# Designing a minibinder for a cyclic nucleotide-binding protein

A lone cysteine sits in a loop of this binding site, which otherwise combines leucine-rich helices, several arginines and a partly polar stretch. The target is a cyclic nucleotide-binding protein from the Rhizobium/Agrobacterium group, and the binder is a helical, 91-residue miniprotein. All structures and binding outcomes here come from computation, not experiment.

Target sequence: MLLREEVELLRNIPYFNRVDPCKLKLLAFASHRISYEPGDMIFAQGDVPEATFVLLSGNVRLTASSPCGRCETTQAEPNSMLGEMCLLSDQPRAMTATALTNVEALKIGRDCLLRLVSDNPRMSFEISRVLAETLRDRIGGLGKRFSQEAIL

Starting binder: ESLVEPVLRALIREMKRARKNGDPLEFRVALQLFSILYSSYSDDYDDIFRDEDDGEPDEGIPEEIFEFLRENRGNPPFDEEADRFSNAFFV

Computed backbone of the complex, before any changes:
Amino acid sequence: MLLREEVELLRNIPYFNRVDPCKLKLLAFASHRISYEPGDMIFAQGDVPEATFVLLSGNVRLTASSPCGRCETTQAEPNSMLGEMCLLSDQPRAMTATALTNVEALKIGRDCLLRLVSDNPRMSFEISRVLAETLRDRIGGLGKRFSQEAIL
Amino acid sequence: ESLVEPVLRALIREMKRARKNGDPLEFRVALQLFSILYSSYSDDYDDIFRDEDDGEPDEGIPEEIFEFLRENRGNPPFDEEADRFSNAFFV
């Protein structure tokens, strides 16, 4: 019963919508529902990534500062994944994530998620495919949308 | 099995596509992301470039890209404009 809700929430996420339901139950079991209030920091730029987050409700502000002094700001919305690049490398967090509203999320430990993926070749294939597709889609739109100011 | 290798190969394909299409921003962002992920890809980093042994399936990978990536693996290049867009991927 409890895992059914989490499994259905996970099925709304592109990274997981083609993953076998049995594997989604394992993922849901490994996750923890967590709440943030407006202003709460979810993680900071420079942090060692220890988890990824599936945003269930609310909005998150992402900010970064660079060596050139510029400051980047964008938002993450519900039904998206936050911090998933930690699956590809242990690079420090490139941005600070701060709750803009009340946020509900599923927090999935990095090591736990990597272990599940490592033990399940079909899950690994599906997740890597979606990661690659997501990168291709985001990159493939930059040149066209850059001159139109709608790059967020 | 590594999640990283399929993504690295997809980024190579994106670099080829962006170069063929004449889209320098897409190329630079793909290169930036590749450089970041390639620096942490420890097990088979030479296989990504040398499977074909002299670029037989060269559908547009310039040798200069291979040389650039190898020469800068320890010192990933900084491209301020590309970095703005690549940060959106590391959330």

Edited residues always belong to the binder. Each variant is built on and compared with the current lead, initially the starting design.

## 1. Val29Thr and Asn87Arg

This pair is predicted to destabilize the complex greatly. In the lead, Val29 in helix 2 rests against target Leu142, while Asn87 in helix 5 only grazes target Ala94. Threonine puts a hydroxyl into a nonpolar contact, and arginine adds bulk and charge. Either could matter, but the variant has no reliable pose to inspect.

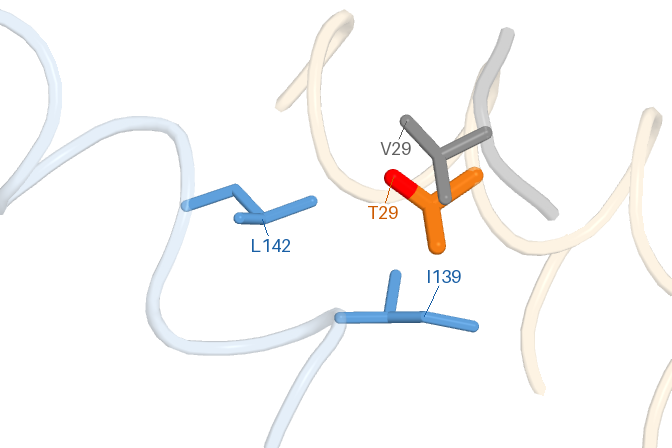
Val29Thr overlaid on the lead's pose near Ile139 and Leu142, with the old side chain gray, the new one orange and target residues blue. These views use one predicted model apiece and draw its polar contacts as dashes; the text goes by what most predictions agree on, which may be fewer bonds.

## 2. Leu33Ala and Arg84Leu

Together, these edits are predicted to destabilize the complex. Alanine in helix 2 loses Leu33's contact with target Ile139. In helix 5, Leu84 lies against target Ala64, Arg70 and Cys71, removing a like-charge encounter with Arg70 but also a salt bridge to target Glu72. The new packing apparently does not cover the losses.

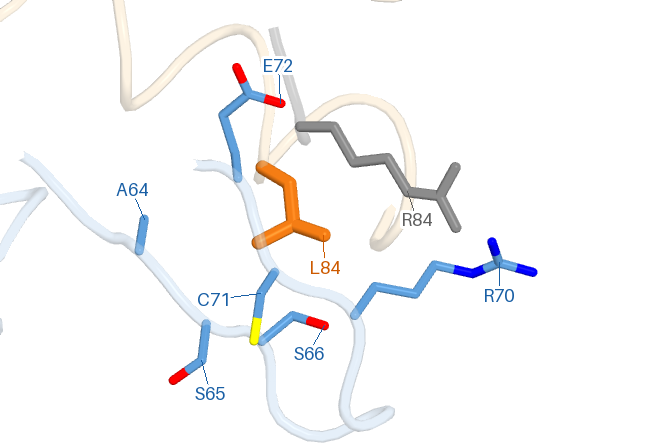
Arg84Leu beside target Ala64, Arg70, Cys71 and Glu72.

## 3. Ala18Tyr and Leu37Ile

This variant is predicted to stabilize the complex and becomes the current lead. Ala18 in helix 1 has no consistent target contact, whereas tyrosine reaches target Ile139. Ile37 in helix 2 keeps leucine's contact with target Leu88. Binder Ala10 and Glu26 lose contact with target Ala132 and Gly140, respectively. Covering more hydrophobic surface with the ring is a plausible benefit, though neither edit is tested alone.

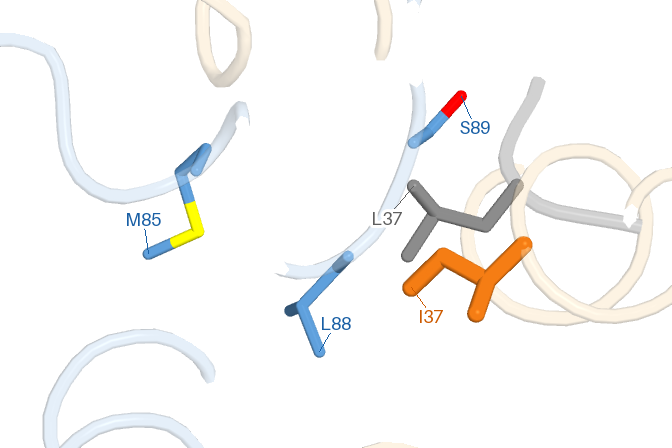
Leu37Ile near target Met85, Leu88 and Ser89.

## 4. Leu11Ala and Tyr41Lys

The prediction is that these edits destabilize the complex. Leu11 in helix 1 sits against target Leu135, which alanine hardly reaches. In helix 2, lysine replaces tyrosine's glancing contacts with a hydrogen bond to the backbone of target Leu88. Helix 1 gains contacts with target Leu131, Ala132 and Ile139, but these may not make up for the missing leucine.

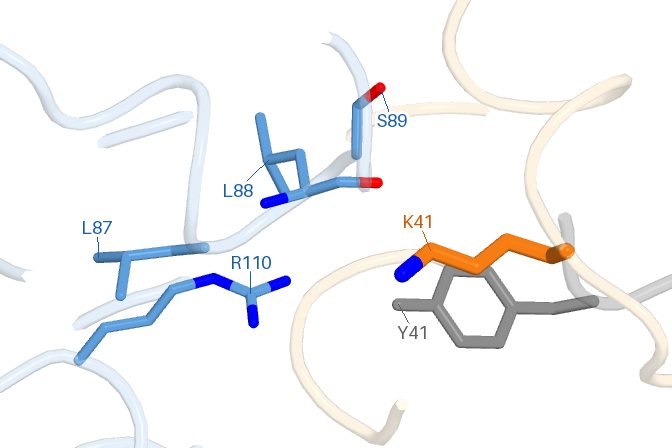
Tyr41Lys near target Leu87, Leu88 and Arg110.

## 5. Val7Ile and Leu33Gln

These substitutions are predicted to destabilize the complex severely, leaving no dependable pose. In the lead, Val7 in helix 1 fits against target Leu88 and Ser128, and Leu33 meets target Ile139. Isoleucine might crowd the first spot, while glutamine's polar amide seems a poor partner for the second.

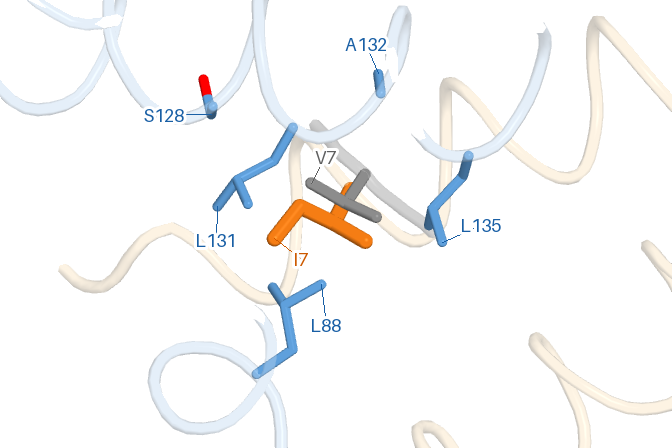
Val7Ile overlaid on the lead's pose near target Leu88, Ser128 and Leu131.

## 6. Phe85Ile and Phe90Tyr

This combination is predicted to destabilize the complex strongly, and the binder shifts. Position 85 in helix 5 trades target Phe146 for Leu142. Phe90, in the C-terminal tail, contacts target Met85, Ser89 and Gln91 and forms a backbone hydrogen bond with target Ala94. Tyrosine merely brushes Met85 and Ala94, suggesting that its extra hydroxyl fits poorly.

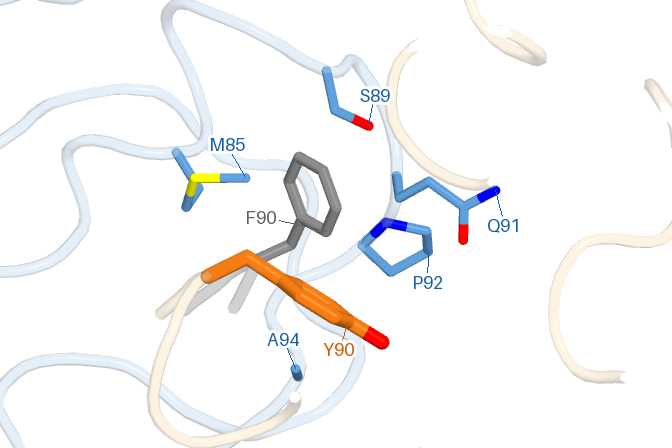
Phe90Tyr among target Met85, Ser89, Gln91 and Ala94.

## 7. Leu25Tyr and Val91Trp

Both aromatics together are predicted to destabilize the complex greatly. In the lead, Leu25 in helix 2 covers target Leu142 and Gly143. The terminal Val91 touches target Met95 and makes a backbone hydrogen bond with target Arg93. Large rings may not fit these spots, though no trustworthy pose is available to check.

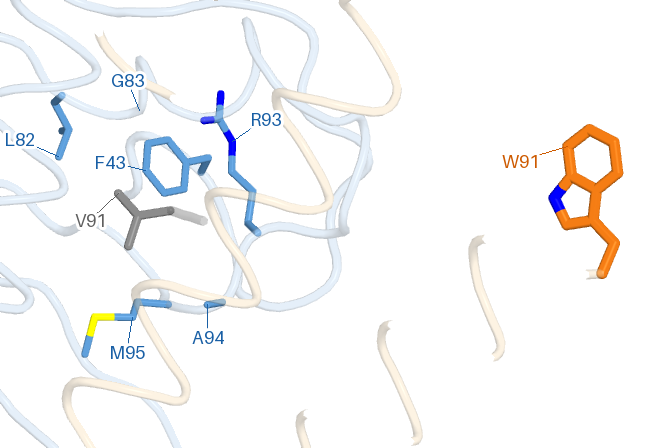
Val91Trp overlaid on the lead's pose near target Phe43, Arg93 and Met95.

## 8. Val7Ala and Ile36Phe

These edits are predicted to destabilize the complex sharply, and the pose becomes uncertain. Alanine offers less surface to target Leu88 and Ser128, while phenylalanine enlarges the helix 2 residue that meets target Gln91. Val7 may be a close fit in size, but both of its replacements come with a second edit.

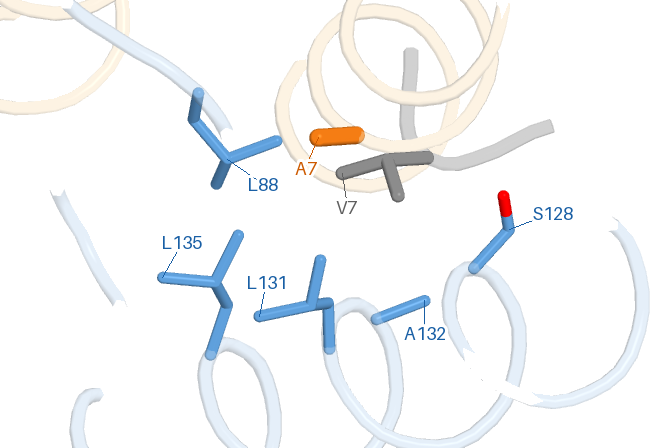
Val7Ala near target Leu88, Ser128 and Leu131.

## 9. Ser2Asp and Val91Lys

Adding these two charges is predicted to destabilize the complex greatly. Near the N-terminus, aspartate loses Ser2's hydrogen bond to target Ser124. Lys91 loses the bond to target Arg93 and only skims target Gly83 and Met95. The binder moves, and its Phe90 lets go of target Ser89, Gln91 and Ala94, so the tail's fit may depend on both residues together.

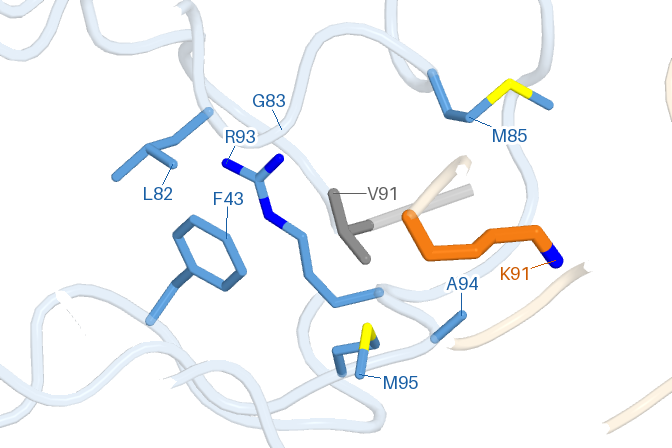
Val91Lys near target Gly83, Arg93 and Met95.

## 10. Leu3Met and Ala88Ser

This pair is predicted to leave the complex about as stable as before, and the lead stays. Met3 in helix 1 contacts the same target residues as leucine: Leu87, Val117, Ile127 and Ser128. Ser88 in helix 5, like alanine, hardly meets target Ala94. Similar size and unchanged contacts probably explain the tolerance.

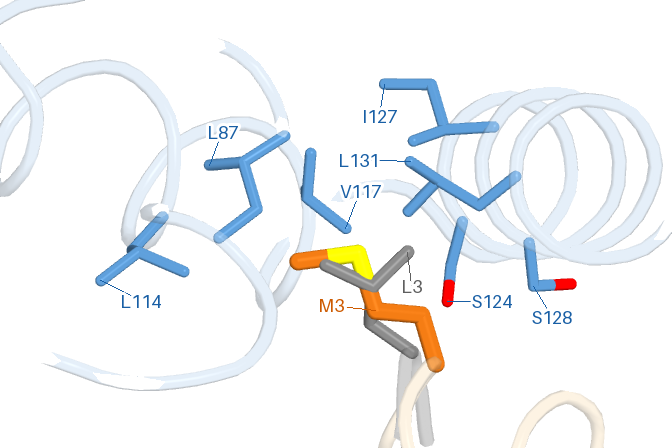
Leu3Met among target Leu87, Val117, Ile127 and Ser128.

## 11. Pro6Leu and Val91Ala

The variant is predicted to destabilize the complex substantially. Yet Leu6 in helix 1 still touches target Ser128, and Ala91 keeps both target Arg93 and Met95. Elsewhere, binder Leu3 gains target Leu88, while binder Leu25 loses target Leu142 and Glu26 loses its hydrogen bond to target Gly143. Contacts at the edited positions do not explain so large a drop.

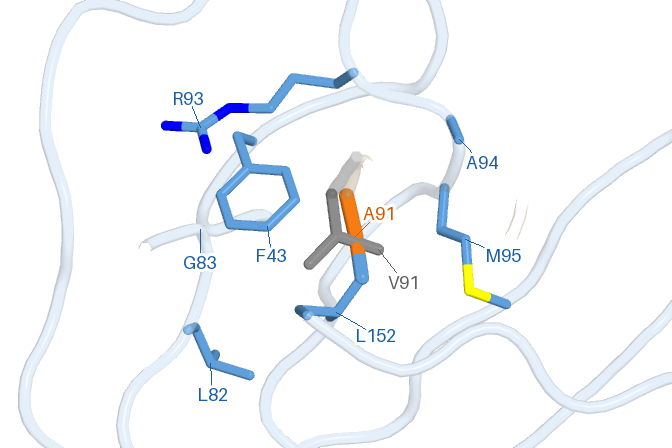
Val91Ala near target Phe43, Arg93 and Met95.

## 12. Glu14Asp and Phe85Val

Shortening these side chains is predicted to stabilize the complex, and both edits join the current lead. Asp14 in helix 1 stays against target Arg136, a suitable neighbor for an acid. Val85 contacts target Leu142 in place of Phe146. Binder Val4 and Ser40 gain packing with target Leu88 and Ser89, respectively, hinting at better overall seating. Ile85 makes the same switch in variant 6, so the switch alone does not explain the gain.

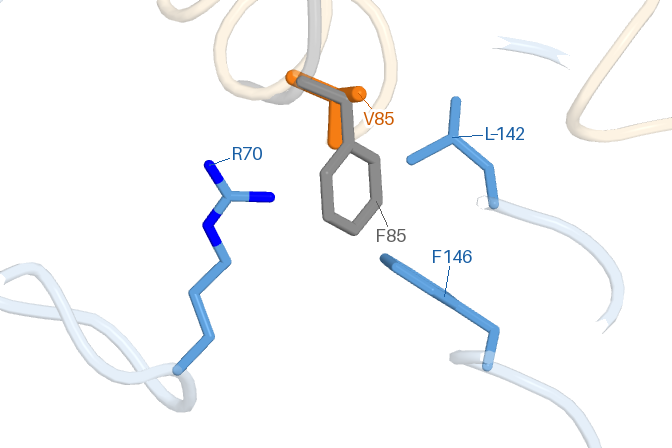
Phe85Val near target Arg70, Leu142 and Phe146.

## 13. Glu26Arg and Arg84Pro

These changes are predicted to destabilize the complex greatly, and no reliable pose emerges. In the lead, Glu26 in helix 2 lies on target Ile139 and hydrogen-bonds to the backbone of target Gly143, while Arg84 just brushes target Cys68. Arginine brings positive charge toward an arginine-bearing target helix, and proline may distort binder helix 5.

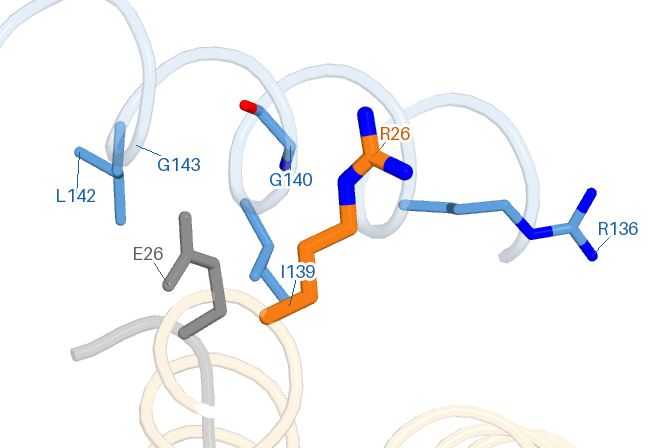
Glu26Arg overlaid on the lead's pose near target Arg136, Ile139 and Gly143.

## 14. Pro77Glu and Ala88Glu

The two glutamates are predicted to destabilize the complex strongly. Loop position 77 has no consistent target contact either way. Glu88 forms a salt bridge with target Arg138, but the pose moves, separating binder Ser40 from target Ser89 and binder Phe89 from target Ile139. The bridge may come at the expense of that packing, or the loop may need proline's rigidity.

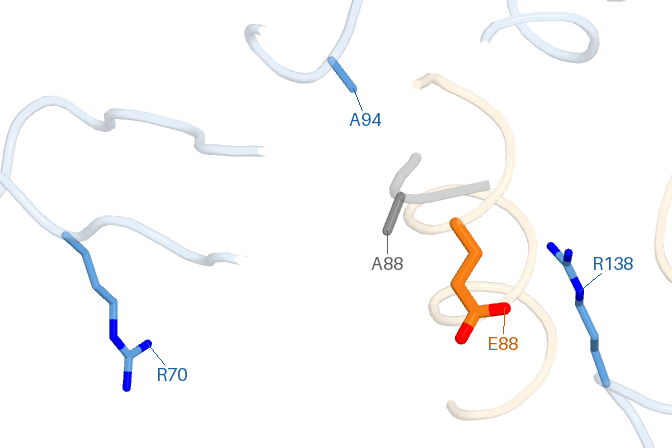
Ala88Glu near target Arg70, Ala94 and Arg138.

## 15. Glu81Ile and Ser86His

This helix 5 pair is predicted to destabilize the complex severely, with no credible pose. In the lead, Glu81 only grazes target Phe146 and Ser86 has no lasting target contact. The contacts leave this unexplained, though the binder's own fold could be affected.

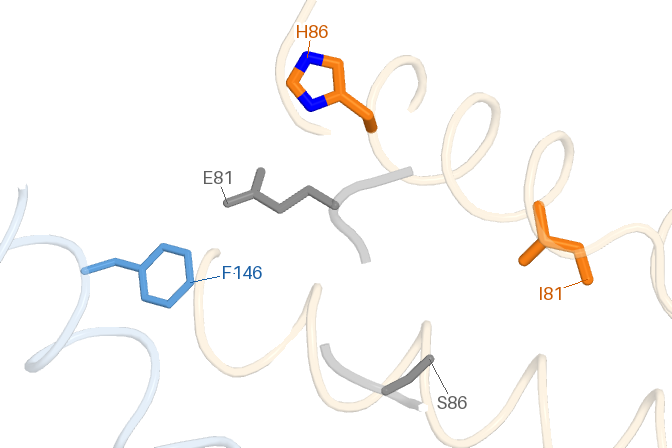
Glu81Ile and Ser86His overlaid on the lead's pose near target Phe146.

## 16. Leu25Gly and Asp51Gly

Introducing these glycines is predicted to destabilize the complex greatly. Gly25 loses leucine's contacts with target Leu142 and Phe146, while position 51 in helix 3 makes no regular target contact before or after. The binder shifts, gaining target Leu114, Leu131 and a backbone bond to Leu87, but losing contacts from its Leu3, Pro6 and Tyr18. Lost packing and glycine's tendency to loosen helices could both contribute.

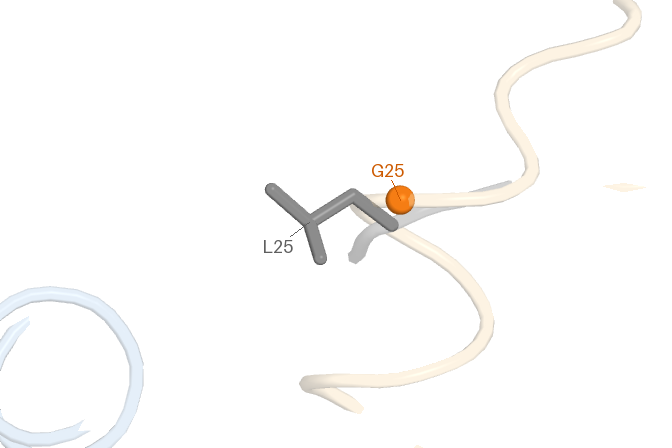
Leu25Gly, with the old binder overlaid on the new pose and no target residue close enough to draw.

## What the predictions favor

The best design is variant 12, carrying Glu14Asp, Ala18Tyr, Leu37Ile and Phe85Val. Its modelled interface is confident, and its complex is predicted to be far more stable than the starting one.

Final binder: ESLVEPVLRALIRDMKRYRKNGDPLEFRVALQLFSIIYSSYSDDYDDIFRDEDDGEPDEGIPEEIFEFLRENRGNPPFDEEADRVSNAFFV

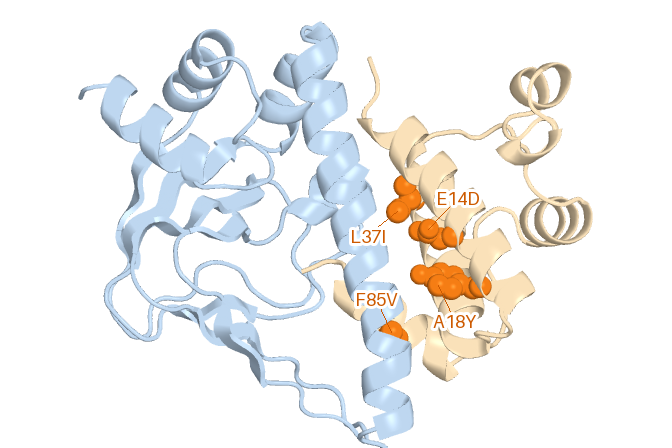
The final complex, with the target pale blue, the binder pale orange and side chains changed from the start as orange spheres.

Since all edits come in pairs, individual preferences remain inferences. The predictions favor hydrophobic coverage of the target helix bearing Leu135, Ile139, Leu142 and Phe146, supplied by binder Leu11, Tyr18, Leu25, Val29, Leu33, Val85 and Phe89. A second patch around target Leu87, Leu88 and Val117 suits aliphatic residues: binder Val4, Val7, Ile37 and leucine or methionine at 3.

They also favor keeping the binder's Phe90 and Val91 tail, which packs against target Met85 and Met95 and hydrogen-bonds with Ala94 and Arg93. Polar support comes from binder Asp14 beside target Arg136, Glu26 at target Gly143 and Ser40 at target Ser89, with a small residue at binder position 88.

The changes to avoid are stripping interface leucines to alanine or glycine, putting polar groups into hydrophobic contacts, altering the last two residues, and placing proline or glycine mid-helix. A new salt bridge or hydrogen bond is no guarantee of better predicted binding when existing packing is lost.